The target was phosphoribosylglycinamide formyltransferase 1 from the Microgenomates group, an enzyme of purine biosynthesis. Its site was a mostly helical surface, with hydrophobic side chains bordered by polar and charged ones.

Target sequence: MKIAFYGGQSTGMIVLLNLIAKGHNIRAVFCEDEKIEKIAEEFNLQIFPKHKLDDQELIEKLAKQIDLLLCCHGKKIFSPHLVKSIPCINIHPCLYKYKGAKPILRLINDGVNKASVASHWMTEKVDGGKVIVEKFIRIDSIKNKVEADVYNDLYPLYIEVVNATLAKIHRHA

Starting 70-residue minibinder: MTSDEKLLLNLIQILADVYDGEIDGSKPPKKISKSSFKKALKLAKKVFPDFSKEEIKKLAEKKFGKYVKD

In silico complex, binder last:
Amino acid sequence: MKIAFYGGQSTGMIVLLNLIAKGHNIRAVFCEDEKIEKIAEEFNLQIFPKHKLDDQELIEKLAKQIDLLLCCHGKKIFSPHLVKSIPCINIHPCLYKYKGAKPILRLINDGVNKASVASHWMTEKVDGGKVIVEKFIRIDSIKNKVEADVYNDLYPLYIEVVNATLAKIHRHA
Amino acid sequence: MTSDEKLLLNLIQILADVYDGEIDGSKPPKKISKSSFKKALKLAKKVFPDFSKEEIKKLAEKKFGKYVKD
Repeated sequence: MKIAFYGGQSTGMIVLLNLIAKGHNIRAVFCEDEKIEKIAEEFNLQIFPKHKLDDQELIEKLAKQIDLLLCCHGKKIFSPHLVKSIPCINIHPCLYKYKGAKPILRLINDGVNKASVASHWMTEKVDGGKVIVEKFIRIDSIKNKVEADVYNDLYPLYIEVVNATLAKIHRHA
Repeated sequence: MTSDEKLLLNLIQILADVYDGEIDGSKPPKKISKSSFKKALKLAKKVFPDFSKEEIKKLAEKKFGKYVKD
């Protein structure tokens, strides 16, 4: 399976490194931030700035070369052209309850001890596509944690969900 | 230990696994090659420029030093 990656932040780094470690065929990396860029440079991956996701000519060319665009903590809203040209999957924490912005902060403020990571298809609707895999973890004393600690607790679940998602999609490709 | 220090250590563990061809960032490594450890520290400094090389080395050696082999 030929993959393009778009992502940022610590969770994006962890997912990208897991893809590299598993030997996935990564054909392009769209970088939300410099952390992703520096990792992609280290491993000699093809790098694009995030605004190239809006480059219709590039996207049409990539659609002939890749099977999937995997997004993890990318902040761009995908155009209808992009989601129609390439199968796109997003990784989102606590999708079962907290679609949209700041899901972990909202989880903490509500004191909800049930957290998750989910994969879902991307459509023109933000966070509106069908869920592929969702896995749950209990995080006790959530109100006593800061957002970064909750993300640190979720890293193993991000890896599990991404691996399960790619295995499921590969079987149907 | 701060959230940023936890993230730094998780990154170093995963990088060492990537460089060694081992794949389990959720568990302590059984063994880390010395060359992979050095590569992980170098990339960690690039990704976390606010940590000094000394801070990165001190934290990483405390956490992983016993798993690093000649």

The binder's first helix lay across target I14, L17, A21 and F43, while its second met target M13, K35, K38 and E42. All structures and binding changes described here were computed from a model of each variant's interface, not measured. Each mutant was built on and compared with the best design so far, called the incumbent.

## Mutant 1

The L11Y/I23T/L43V variant was predicted to be far less able to bind the target. Binder L11 had grazed target L17, loop residue I23 had rested on target A21 and K22, and binder L43 had leaned on target E42. The mutant could not be placed reliably, so its contacts offered no explanation. The starting design remained the incumbent.

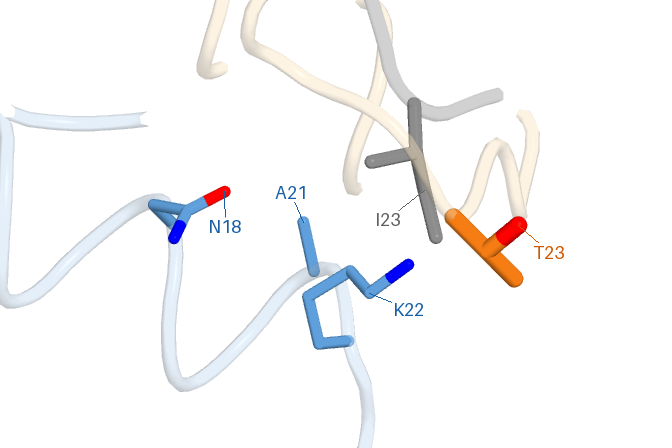
Binder I23T near target N18, A21 and K22, with the old side chain gray, the new one orange and target residues blue. Throughout, dashed lines are the polar contacts of just the one model drawn; the text follows the consensus of the predictions, so the two can differ.

## Mutant 2

In predicted binding, D17K/V18P/F48E was a large step backward. Binder V18 had sat against target A21 and F43, and binder F48 against target K35, while D17 had no lasting partner. No dependable complex emerged. Proline lacks the backbone hydrogen that a helix needs, so V18P may have distorted the first helix, although it was not tested alone.

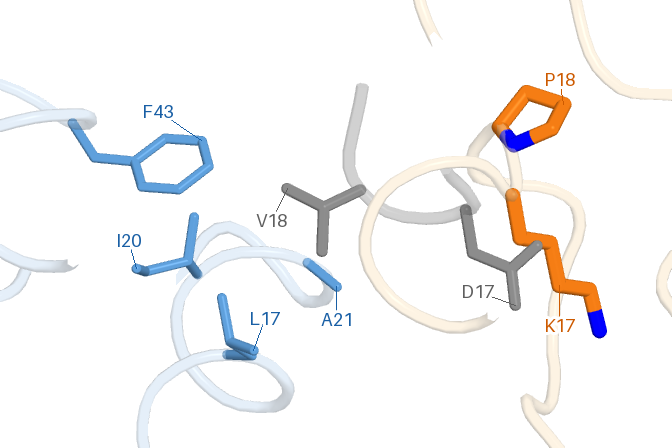
Binder V18P and D17K, overlaid on the earlier pose, with target L17, I20, A21 and F43.

## Mutant 3

The I14Y/I23W/L43K variant was expected to associate less readily than the incumbent. In the first helix, binder I14 had nestled against the target's own I14 and L17. An aromatic ring may have fitted that aliphatic patch poorly, but the mutant's position was uncertain, and the bulky loop tryptophan or the lysine in the second helix could also have contributed.

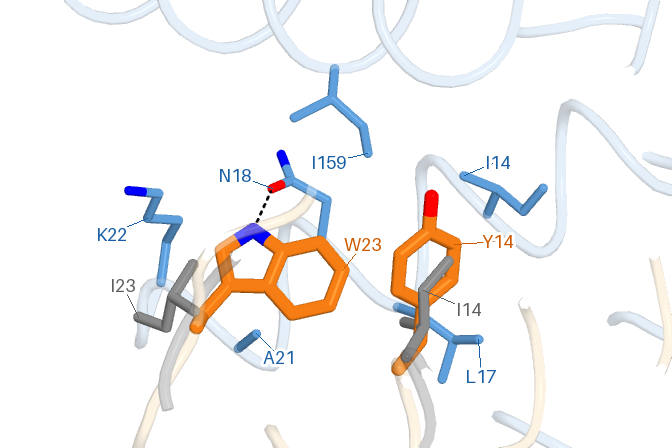
Binder I23W and I14Y with target I14, L17, A21 and K22.

## Mutant 4

Built into the incumbent, V18L/K46R/F48Y loosened modelled binding. Binder L18 kept valine's contacts with target A21 and F43 and also reached target L17 and I20. Binder R46 retained a backbone hydrogen bond to target K38 and added salt bridges to target E41 and E42, while binder Y48 gained a hydrogen bond to target S10. These gains left the decline unexplained: more contacts need not mean a better design.

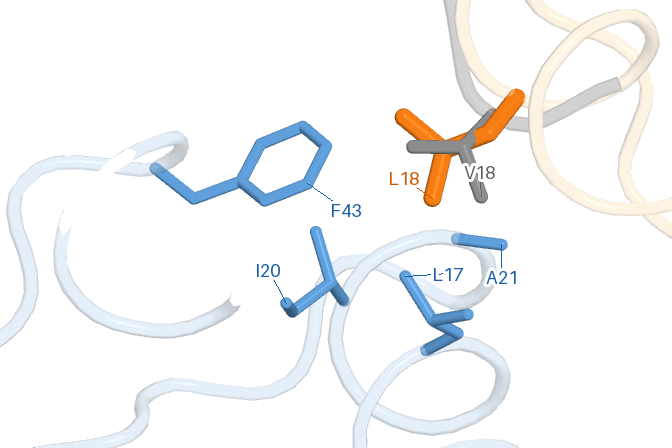
Binder V18L among target L17, I20, A21 and F43.

## Mutant 5

The L7V/F48Y replacements were predicted to leave the binder less able to bind. Binder L7, early in the first helix, had lain against target S10 and Y155. Valine is shorter and less favorable in helices, which may have mattered. However, no trustworthy pose was found, and F48Y, shared with the previous mutant, could equally have been responsible.

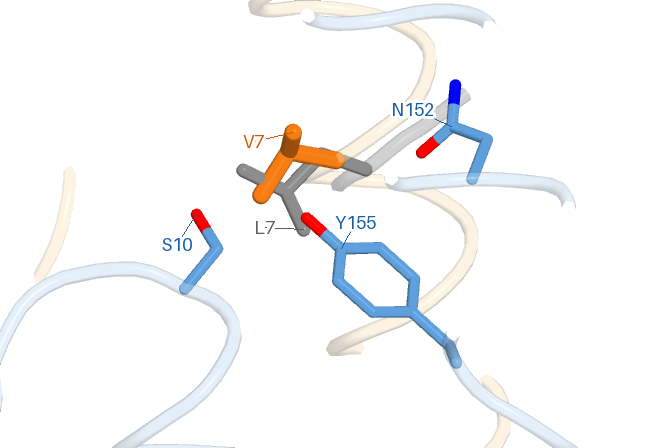
Binder L7V beside target S10, N152 and Y155.

## Mutant 6

For computed binding, L15I/I23S/S26T was a large improvement. Binder I15 kept leucine's contact with target L17. In the binder's loop, S23 gave up target A21 but stayed against target K22 and formed a backbone hydrogen bond to it. Binder T26 settled onto target P156 and I159, where serine had only brushed the proline. Elsewhere, binder K46 gained a salt bridge to target E42, while binder Y19 lost its packing there.

Threonine's extra methyl group and the smaller residue at 23 may have seated the loop better, though neither was isolated. All three replacements were carried forward.

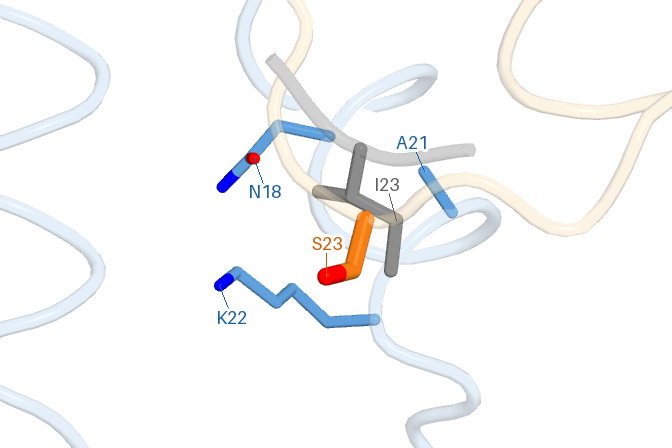
Binder I23S near target N18, A21 and K22.

## Mutant 7

The N10L/V18L/D20Q variant was predicted to associate far less readily than the new incumbent. Binder V18 had fitted against target I20, A21 and F43, whereas binder N10 had only skimmed target N152 and Y155, and binder D20 had no regular contact. The new interface could not be resolved. V18L had now appeared in two setbacks, hinting that this patch preferred a compact side chain.

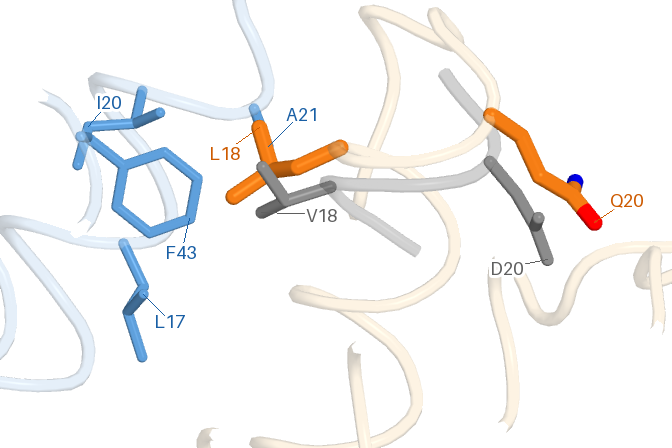
Binder V18L and D20Q with target L17, I20, A21 and F43.

## Mutant 8

Introducing S3Q/V47I greatly weakened predicted binding. Binder Q3 preserved serine's hydrogen bond to target D149, its backbone bond to target N152 and its packing against target A148. In the binder's second helix, I47 still touched target K35 but lost a backbone hydrogen bond to it and traded target M13 for I39. Either larger side chain may have shifted the fit, but such modest changes hardly explained so large a drop.

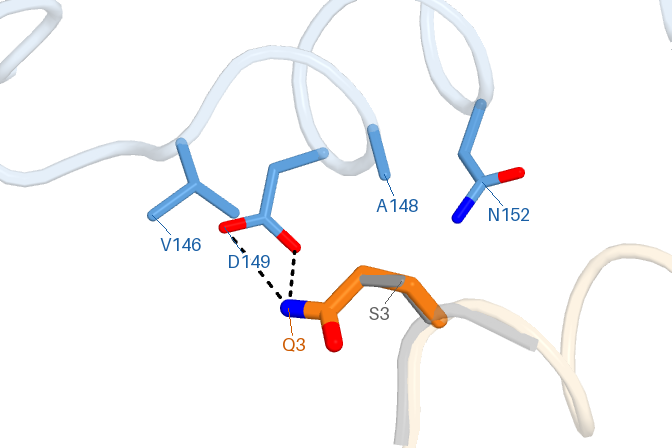
Binder S3Q beside target V146, A148, D149 and N152.

## Mutant 9

With S3N/I15W/V18F, the binder was expected to be much less able to engage the target. Binder I15 and V18 had covered target L17, I20, A21 and F43, and binder S3 had hydrogen bonded to target D149. Two large aromatic rings on one helical face plausibly crowded the interface, but without a credible pose this remained an inference.

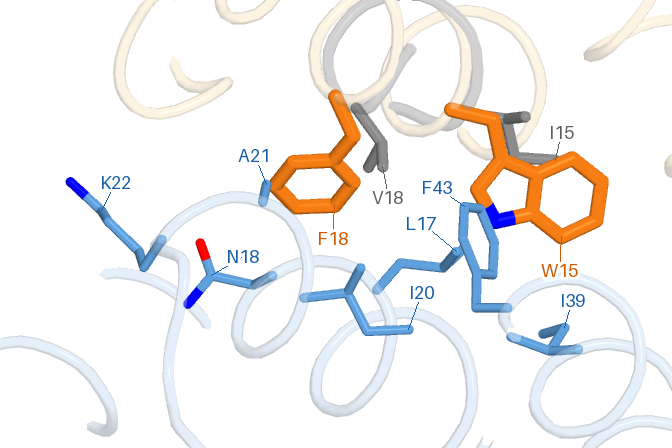
Binder V18F and I15W, overlaid on the earlier pose, with target L17, I20, A21, I39 and F43.

## Mutant 10

In modelled binding, L7W/L43P/F48Y was a major step backward. Binder W7 kept target S10 and Y155 and spread onto target I14, Y151 and N152, but nearby binder S3 lost its packing against target A148 and its backbone bond to target N152. Binder P43 lost target F43, while Y48 lay against target K35. Tryptophan may have displaced the start of the first helix, or proline may have disturbed the second.

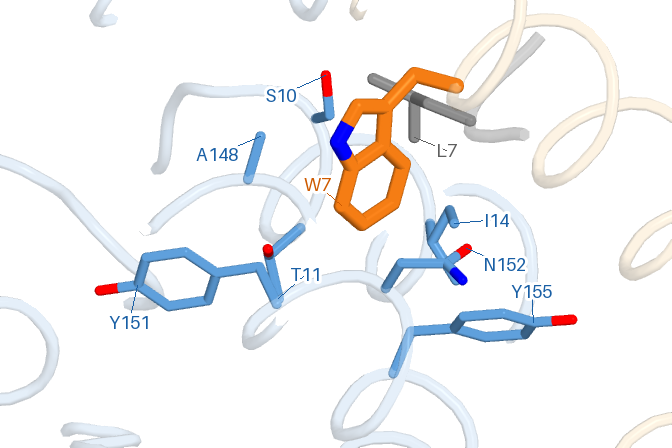
Binder L7W among target S10, I14, Y151, N152 and Y155.

## Mutant 11

The N10L/Y19Q/F64Y variant was computed to associate much less readily than the incumbent. Binder Y19 had hydrogen bonded to target E42 while resting on target F43, a dual role that glutamine, lacking a ring, would struggle to fill. N10L removed a polar group near target N152, and F64, in the binder's third helix, had no consistent target contact. No clear pose was available to separate these effects.

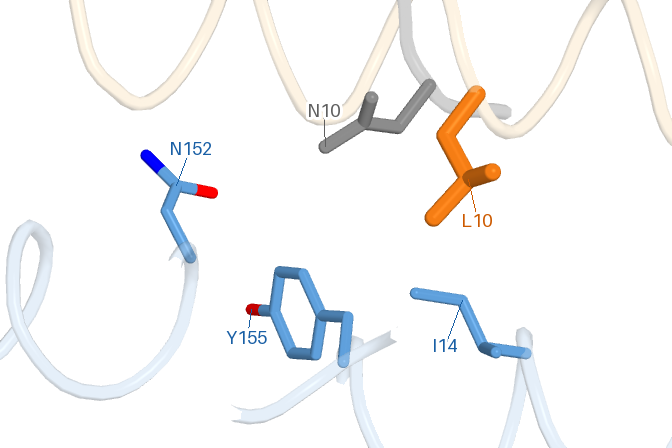
Binder N10L near target I14, N152 and Y155.

## Mutant 12

Added to the incumbent, L7E/D17K greatly tightened predicted binding. Where leucine had simply lain against target S10 and Y155, binder E7 hydrogen bonded to target S10 and formed a salt bridge with target K35. Binder N10 now packed against target Y155 and hydrogen bonded to target N152, and binder I14 reached target N18.

A carboxylate suits a neighboring hydroxyl and lysine, making E7 the likelier contributor. Binder K17 found no stable partner, though an indirect effect of its charge could not be excluded. Both replacements were kept.

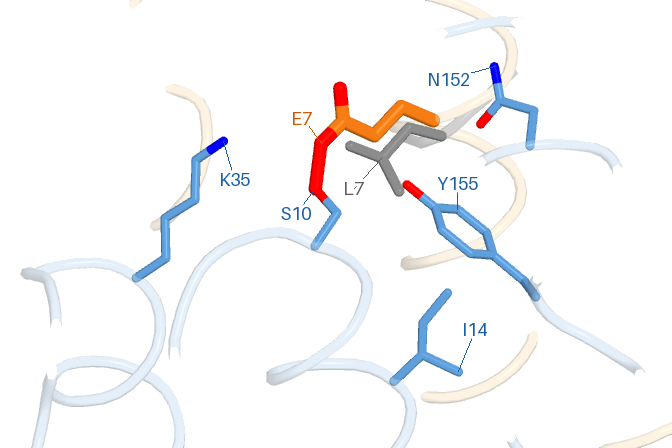
Binder L7E with target S10, K35, N152 and Y155.

## Mutant 13

The E7L/K46Q/V47D replacements were predicted to leave the binder far less able to bind. Binder L7 moved to target A148 and N152, and binder D47 took over glutamate's bonds to target S10 and K35, giving up valine's contact with target M13. Binder Q46 lost lysine's bonds to target K38 and E42, and binder L43 and F48 also lost packing. Relocating the acid apparently could not compensate for a less engaged second helix.

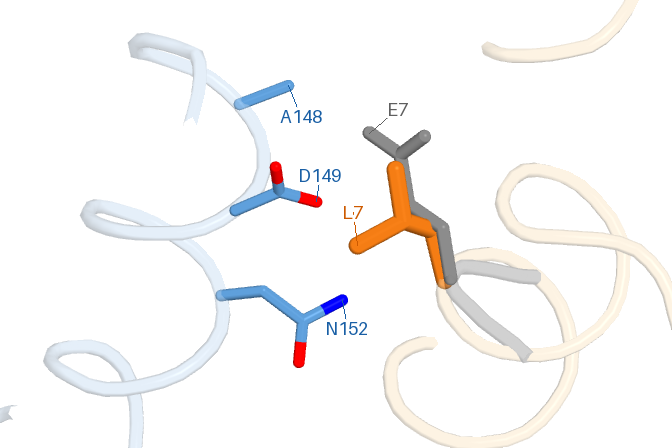
Binder E7L, with the old binder overlaid on the new pose, beside target A148, D149 and N152.

## Mutant 14

In expected binding, S3R/E7P fell far behind the incumbent. It replaced both the binder serine that had bonded to target D149 and the glutamate that had linked target S10 and K35. The mutant had no reliable placement. Proline could not reproduce glutamate's bonds and may have bent the helix, while arginine may have been too large for position 3.

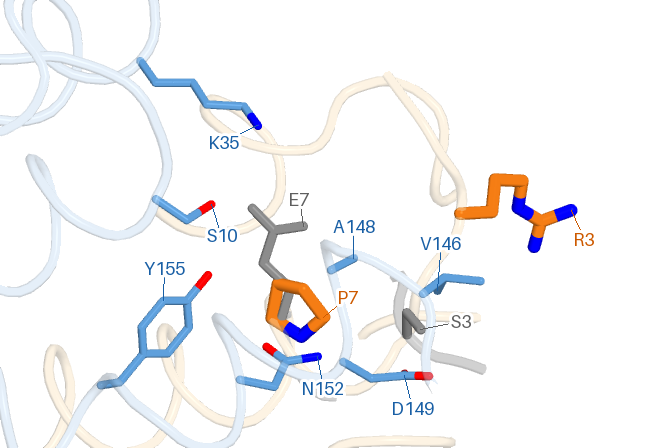
Binder E7P and S3R, overlaid on the earlier pose, with target S10, K35, D149 and N152.

## Mutant 15

The N10Q/G25L/L41I variant was predicted to associate more readily than the incumbent. Binder Q10 hydrogen bonded to the backbone of target N152 but no longer rested on target Y155. In the binder's loop, glycine had scarcely reached target I159, whereas L25 lay against target N18 and A21, which binder I14 and V18 respectively relinquished. Binder S23 regained its backbone bond to target K22, and binder K46 lost its salt bridge. Binder position 41 had no steady contact before or after.

The added hydrophobic surface in the loop may have helped, but no replacement was tested alone. All three were retained.

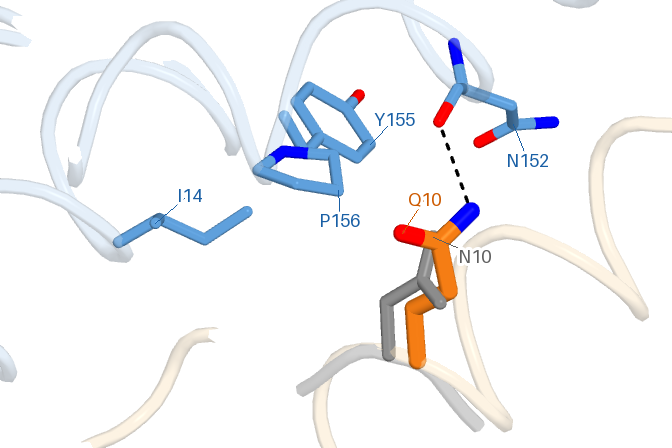
Binder N10Q near target I14, N152, Y155 and P156.

## What the predictions favored

The best design overall was mutant 15, carrying L7E/N10Q/L15I/D17K/I23S/G25L/S26T/L41I. It had a confidently modelled interface and far better predicted binding than the start.

Final sequence: MTSDEKELLQLIQIIAKVYDGESDLTKPPKKISKSSFKKAIKLAKKVFPDFSKEEIKKLAEKKFGKYVKD

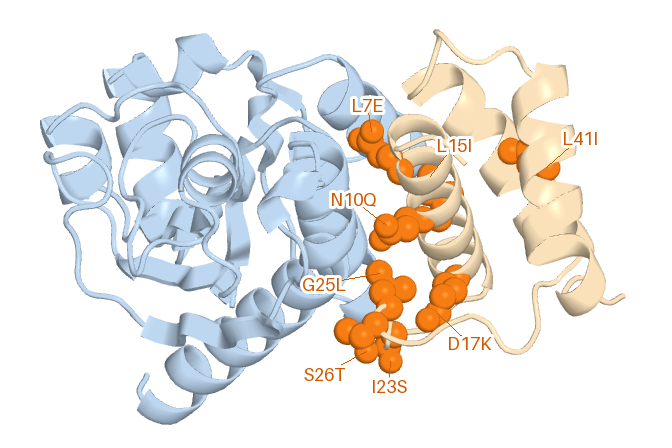
The whole final complex, with the target pale blue, the binder pale orange and side chains that differ from the start as orange spheres.

The predictions favored an aliphatic center on the first helix, with binder L11, I14, I15 and V18 covering target M13, I14, L17 and F43. Around it they favored matched polar groups: a small serine at binder position 3 for target D149, glutamate at 7 for target S10 and K35, an amide at 10 for target N152, and tyrosine at 19 for target E42 and F43. The preferred binder loop combined a small S23 with L25 and T26 for packing, while binder L43, K46 and V47 held the second helix against target M13 and the stretch from K35 to E42.

The predictions disfavored mutants with helical prolines, aromatic rings in the aliphatic center, larger residues at binder positions 3 or 18, or replacements at binder positions 43 and 46 to 48. Because every mutant combined replacements, these preferences were inferences about individual positions.